A nanobody against a bacterial cupin

The target is a bacterial cupin type-1 domain-containing protein: MLNVLQGIPYQAEGMGKRKLVDEKHLLVMQIALRAGQAVPQHNANSNVHLLVLSGEVTVTIDNDGHMLKQGDLLAVAFKSAMSIKNIGAQEATFLVIKTPNPCEMQK

The starting binder is a nanobody: QVQLQESGGGLVQPGGSLRLSCAASGSTAGVLFLGWYRQPPGKQREWVATIIGKSLKVYADSVKGRFAISRDNAKNTVYLQMNDLKPEDTAVYYCNAFSGGEDSWGQGTQVTVSS

The site is mostly strand, taking in target A38, T58 to T60, G65 to M67 and S83 to K85, with loop residues such as Q41, N63 and I87 alongside. We number each chain sequentially, without an antibody scheme. Nothing here has been made or assayed; structures and binding effects alike are predictions.

At the start, the binder's CDR1 puts L32 against target T60 and N63, and F33 against T60 and K85. In CDR2, I52, L56 and V58 cover target T58 and G65 to M67, while K54 makes a backbone hydrogen bond with target N63. Framework W47 rests on target I87. In CDR3, F98 lies against target A38 and K85, and D103 forms a salt bridge with that lysine. Each trial makes a substitution in the best binder so far, the incumbent.

1. Introducing F33L into the binder sharply lowers its predicted affinity. The phenylalanine lies against target T60 and K85; with leucine, the complex has no reliable pose. Perhaps this design needs the ring's broad face to seat CDR1. We keep F33.

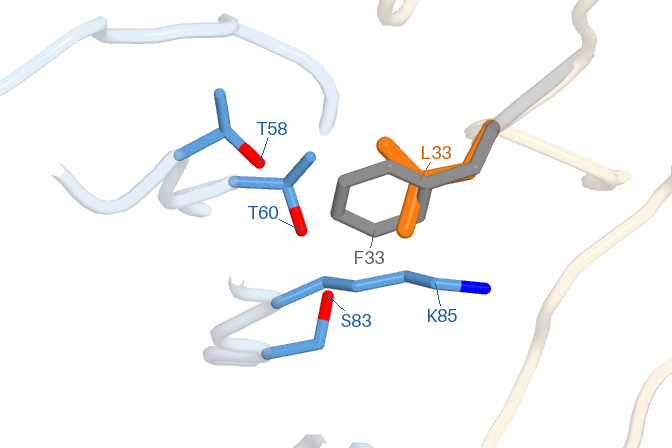
F33L overlaid on the earlier pose near target T58, T60, S83 and K85, with the old side chain gray, the new one orange and target residues blue. Throughout, dashed lines are the polar contacts of just the one model drawn; the text follows the consensus of the predictions, so the two can differ.

2. Status of G53I: predicted affinity diminished versus the incumbent. This CDR2 glycine only grazes target T60, N63 and G65, and isoleucine leaves the docking uncertain. There may be little room for a side chain, or the loop may need glycine's backbone freedom.

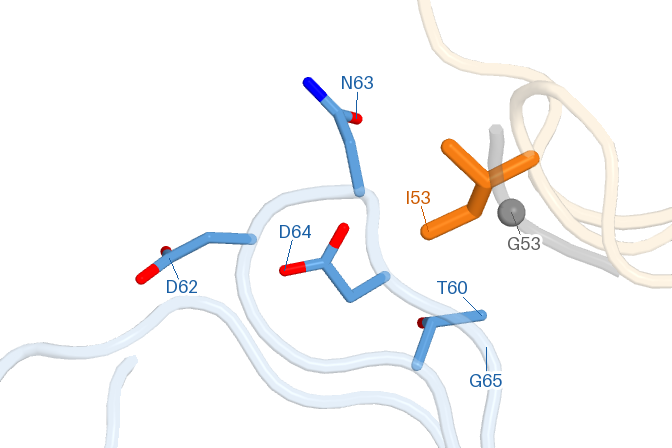
G53I overlaid on the earlier pose near target T60, N63 and G65.

3. I52V, when placed in the incumbent, shifts predicted binding strongly in its favor. Valine touches target T58 and G65 just as isoleucine does, so the contacts alone don't explain the gain. One carbon fewer, with the same beta branch, may let CDR2 settle more comfortably on the strands. We carry V52 forward.

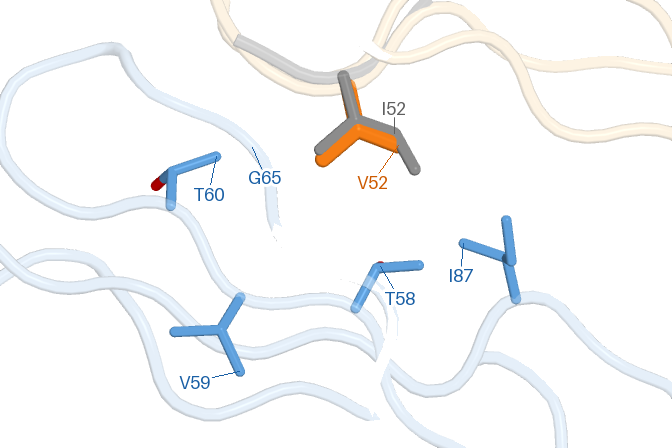
I52V beside target T58, V59, T60 and G65.

4. Here's what D103S does to this binder: it greatly lowers predicted affinity. Aspartate pairs with the positive charge of target K85. Serine is shorter and neutral, and no dependable pose emerges, which suggests that the salt bridge anchors CDR3.

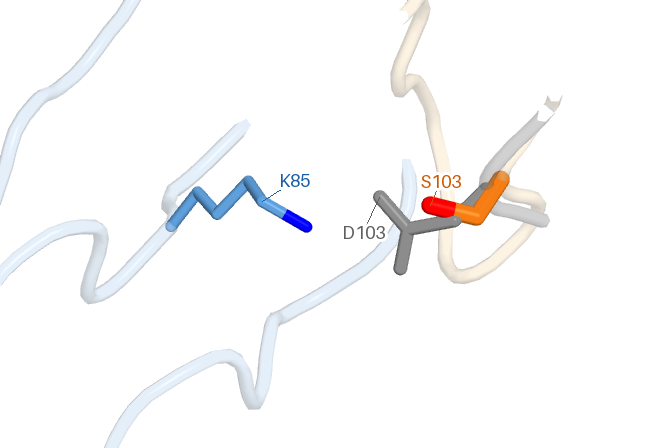
D103S overlaid on the earlier pose near target K85.

5. Introducing G53E lowers the expected affinity by a wide margin. Glutamate presses on target T60 and N63, which glycine merely brushes, and binder F33 picks up target T58. But binder L32 leaves T60 and N63, and K54 loses its backbone hydrogen bond to N63. The new side chain seems to displace more useful interactions than it supplies.

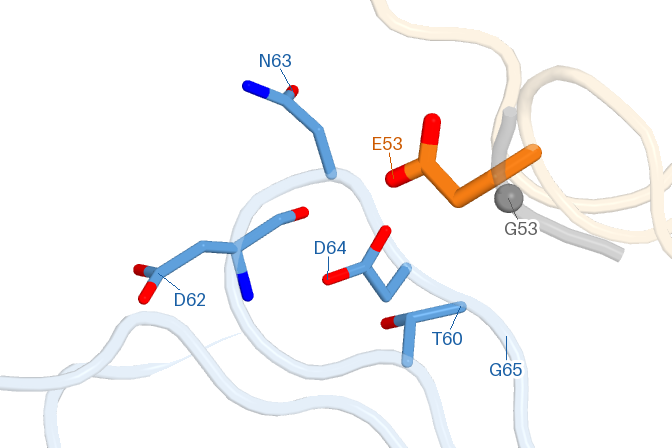
G53E beside target T60, D62, N63, D64 and G65.

6. Status of F98I: modelled affinity down from the incumbent's. Isoleucine keeps target K85 but no longer reaches A38. Binder L32 gains target Q41 and F33 gains T58, yet these apparently don't make up for the surface the ring covers.

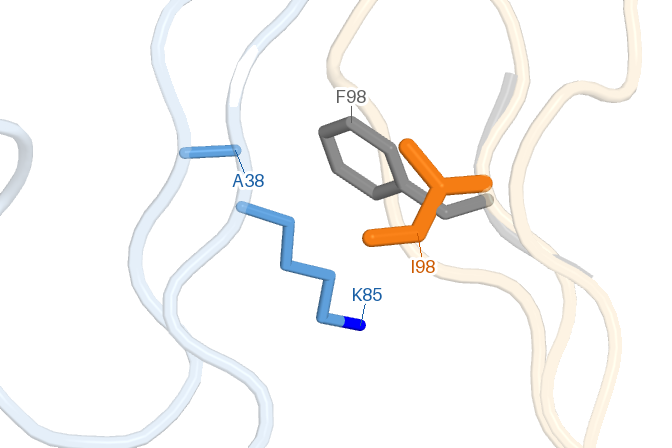
F98I beside target A38 and K85.

7. V52L, placed in the incumbent, shifts computed binding very unfavorably. Leucine holds target T58 but gives up G65, and binder L56 loses the contact with target M67 that it has in the incumbent. Valine now outranks both larger isomers, suggesting a tight space where extra bulk disturbs the neighbors.

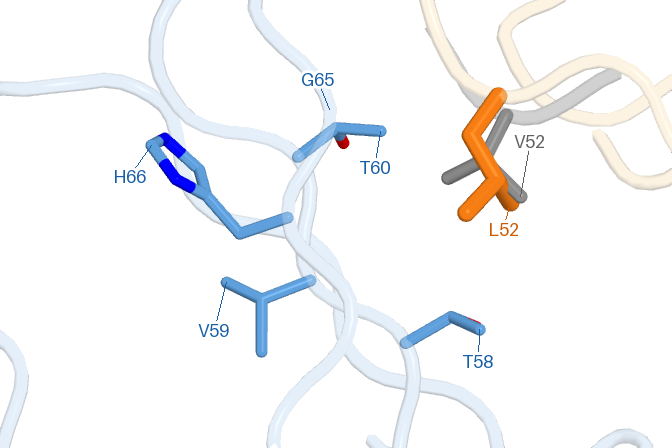
V52L beside target T58, T60, G65 and H66.

8. Here's what L56I does: it cuts predicted affinity steeply. Leucine in CDR2 stretches across target G65, H66 and M67, whereas isoleucine touches only G65. Binder V58 gains target I87, to no net benefit. These side chains are the same size, so shape is the likely issue.

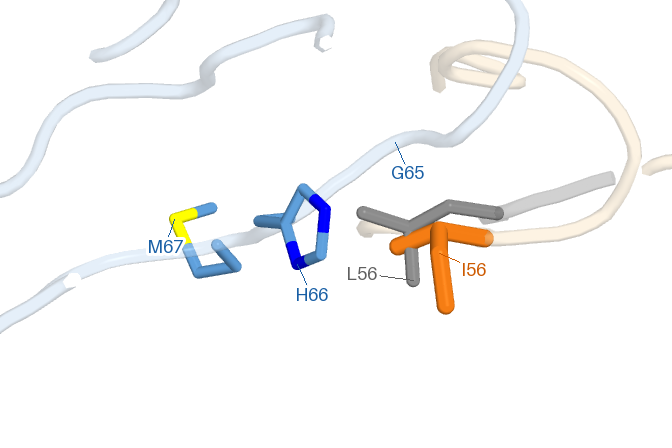
L56I beside target G65, H66 and M67.

9. Introducing G53Y into the binder greatly reduces its predicted affinity. Glycine's light touch on target T60, N63 and G65 gives way to a complex that cannot be placed with confidence. Aliphatic, acidic and aromatic replacements have all fallen short, so the trouble is probably having a sizeable side chain here at all.

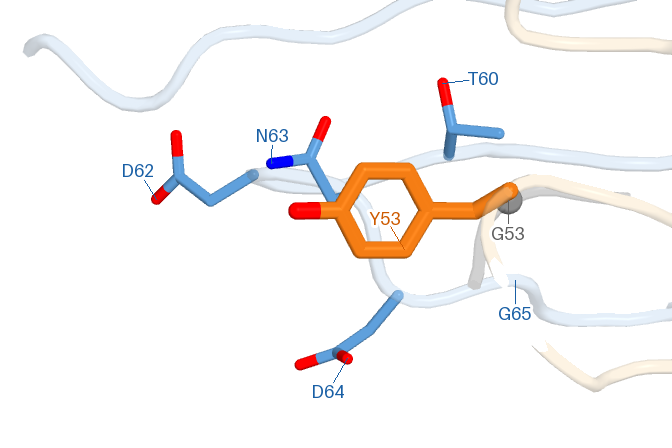
G53Y overlaid on the earlier pose near target T60, N63 and G65.

10. Status of F98T: predicted affinity roughly retained. Threonine loses target A38, but stays against K85 and adds a hydrogen bond to it. Binder F33 spreads onto target T58, S83 and I84, while L32 loses N63 and L56 loses M67. The polar bond may offset the missing ring, something isoleucine cannot offer. The incumbent keeps F98.

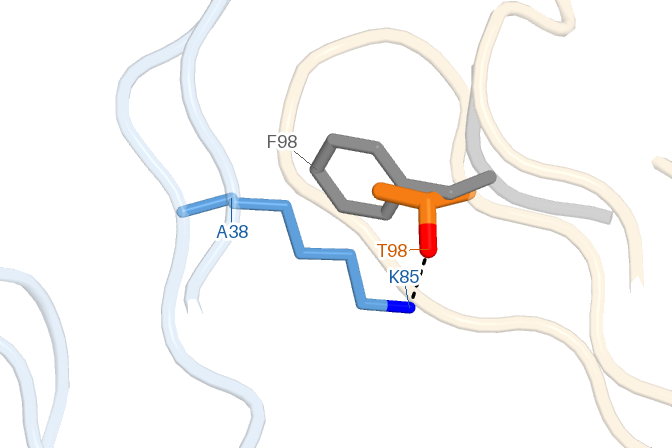
F98T beside target A38 and K85.

11. D103N, placed in the incumbent, moves predicted binding sharply downward. The salt bridge to target K85 is no longer possible, and the pose becomes unreliable. Asparagine has nearly aspartate's shape without its charge, so together with serine it points to the charge as what matters.

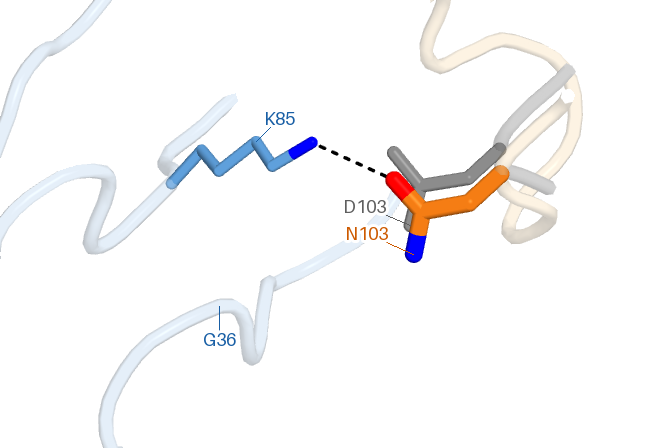
D103N with target G36 and K85.

12. Here's what L56A does to this binder: it lowers expected affinity. Alanine keeps target G65 but loses H66 and M67. Elsewhere, binder L32 loses target N63, F33 gains T58, and framework Y37 hydrogen-bonds to the backbone of target I87. Both replacements at 56 lose the same partners, suggesting that leucine's reach is valuable; the new framework bond may soften the loss here.

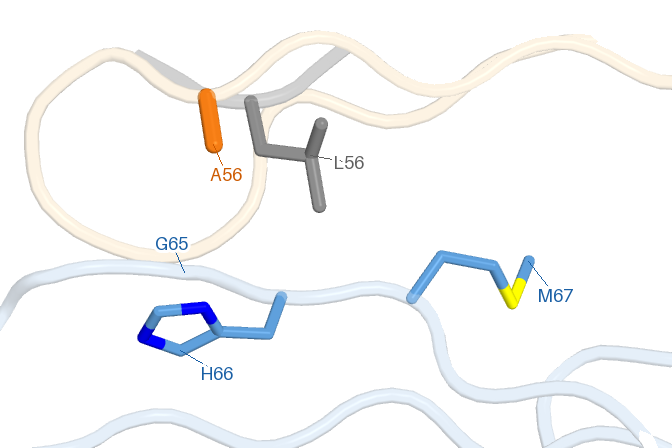
L56A beside target G65, H66 and M67.

13. Introducing F98W raises the binder's predicted affinity. Tryptophan keeps target A38 and K85 and extends to S83. CDR1 contacts rearrange too: binder L32 trades target T60 and N63 for Q41, and F33 adds T58 and I87. Binder L56 lets go of target M67. The larger ring plausibly covers more of this strand surface, including the lysine's aliphatic stem. W98 joins V52 in the incumbent.

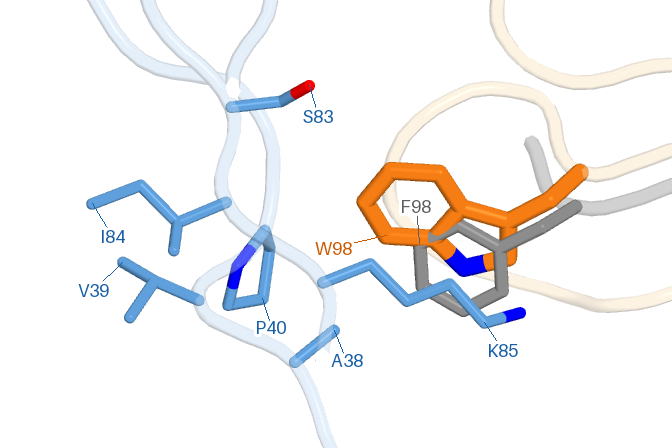
F98W beside target A38, P40, S83 and K85.

14. Status of S99T: computed affinity about level with the incumbent. This CDR3 serine has no lasting contact with the target, and threonine only skims target Q41. The extra methyl appears to have little to do, and S99 stays.

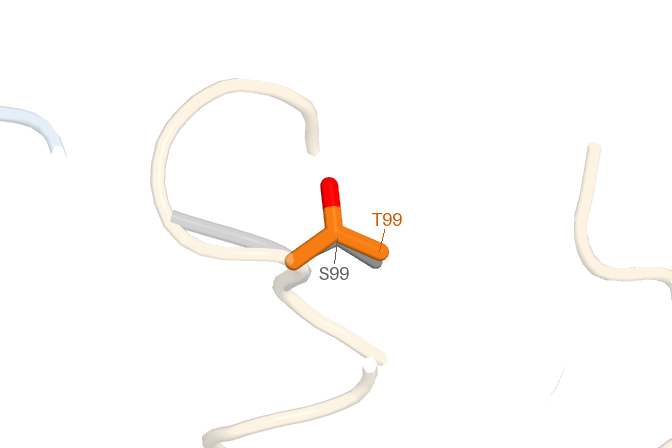
S99T, with no target residue near enough to draw.

15. E102R, placed in the incumbent, shifts predicted binding unfavorably. Neither side chain in this CDR3 position steadily touches the target, so the effect looks indirect. Binder G100 loses the incumbent's backbone hydrogen bond with target Q41, L32 also leaves Q41, and F33 leaves T58. Binder L32, L56 and W98 gain target T60, M67 and P40, respectively. Reversing the charge next to D103 may reshape the loop.

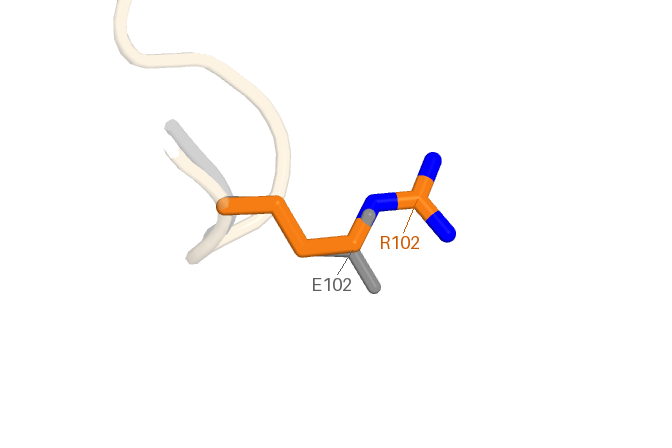
E102R, with no target residue near enough to draw.

16. Here's what V58N does: it lowers predicted affinity a great deal. The binder's CDR2 valine sits against target M67, a natural hydrophobic pairing. Asparagine only brushes target T58, M67 and I87, and binder V52 loses target G65. A polar amide seems poorly suited to this greasy patch.

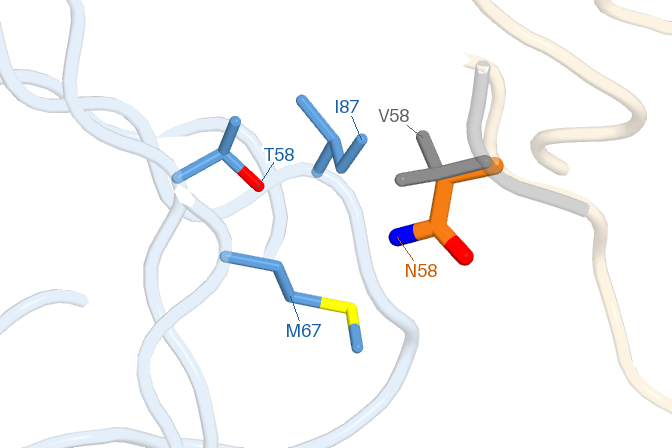
Binder V58N beside target T58, M67 and I87.

17. Introducing F33L into the present incumbent raises its predicted affinity. Phenylalanine now touches target T58, T60, K85 and I87, and leucine keeps only K85, so the contacts don't account for the improvement. This same substitution is heavily penalized in trial 1, before V52 and W98 arrive. Perhaps the ring becomes dispensable, or crowded, once tryptophan also leans on K85, though we can't separate the roles of those two earlier changes. We keep L33.

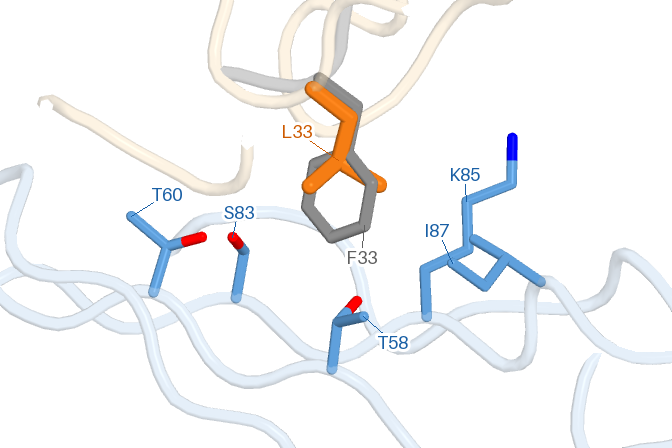
F33L beside target T58, T60, S83, K85 and I87.

The best design overall is F33L+I52V+F98W, with a confidently modelled interface and predicted binding far better than at the start: QVQLQESGGGLVQPGGSLRLSCAASGSTAGVLLLGWYRQPPGKQREWVATIVGKSLKVYADSVKGRFAISRDNAKNTVYLQMNDLKPEDTAVYYCNAWSGGEDSWGQGTQVTVSS

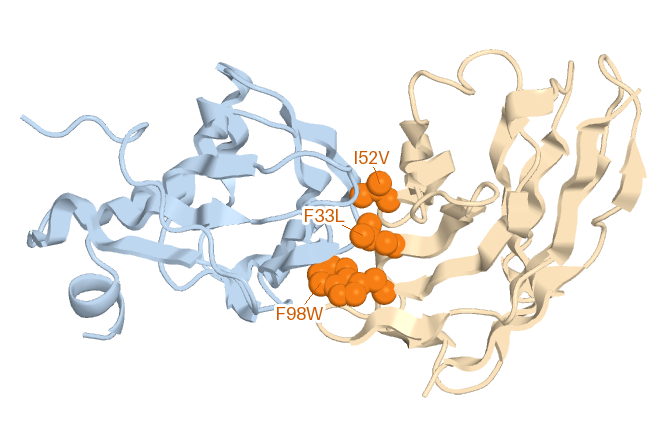
The final complex, with the target pale blue, the binder pale orange and the side chains that differ from the start as orange spheres.

So what does this target want? The predictions favor a binder that surrounds target K85: negatively charged D103 for its amino group, with W98 and L33 alongside. Tryptophan, which also covers target A38 and S83, does best at 98; threonine matches phenylalanine, and isoleucine falls behind. Leucine at 33 is favored only in the design already carrying V52 and W98.

Along target T58 and G65 to M67, they favor closely fitted hydrophobic side chains in the binder: compact valine at 52, leucine at 56 and valine at 58, with glycine left at 53. The final model also has backbone hydrogen bonds from binder K54 to target N63 and from G100 to Q41, plus L32 against target Q41 and W47 against I87.

The changes they disfavor in the binder are neutralizing 103, adding bulk at 52 or 53, shortening or beta-branching 56, and placing asparagine at 58 or arginine at 102.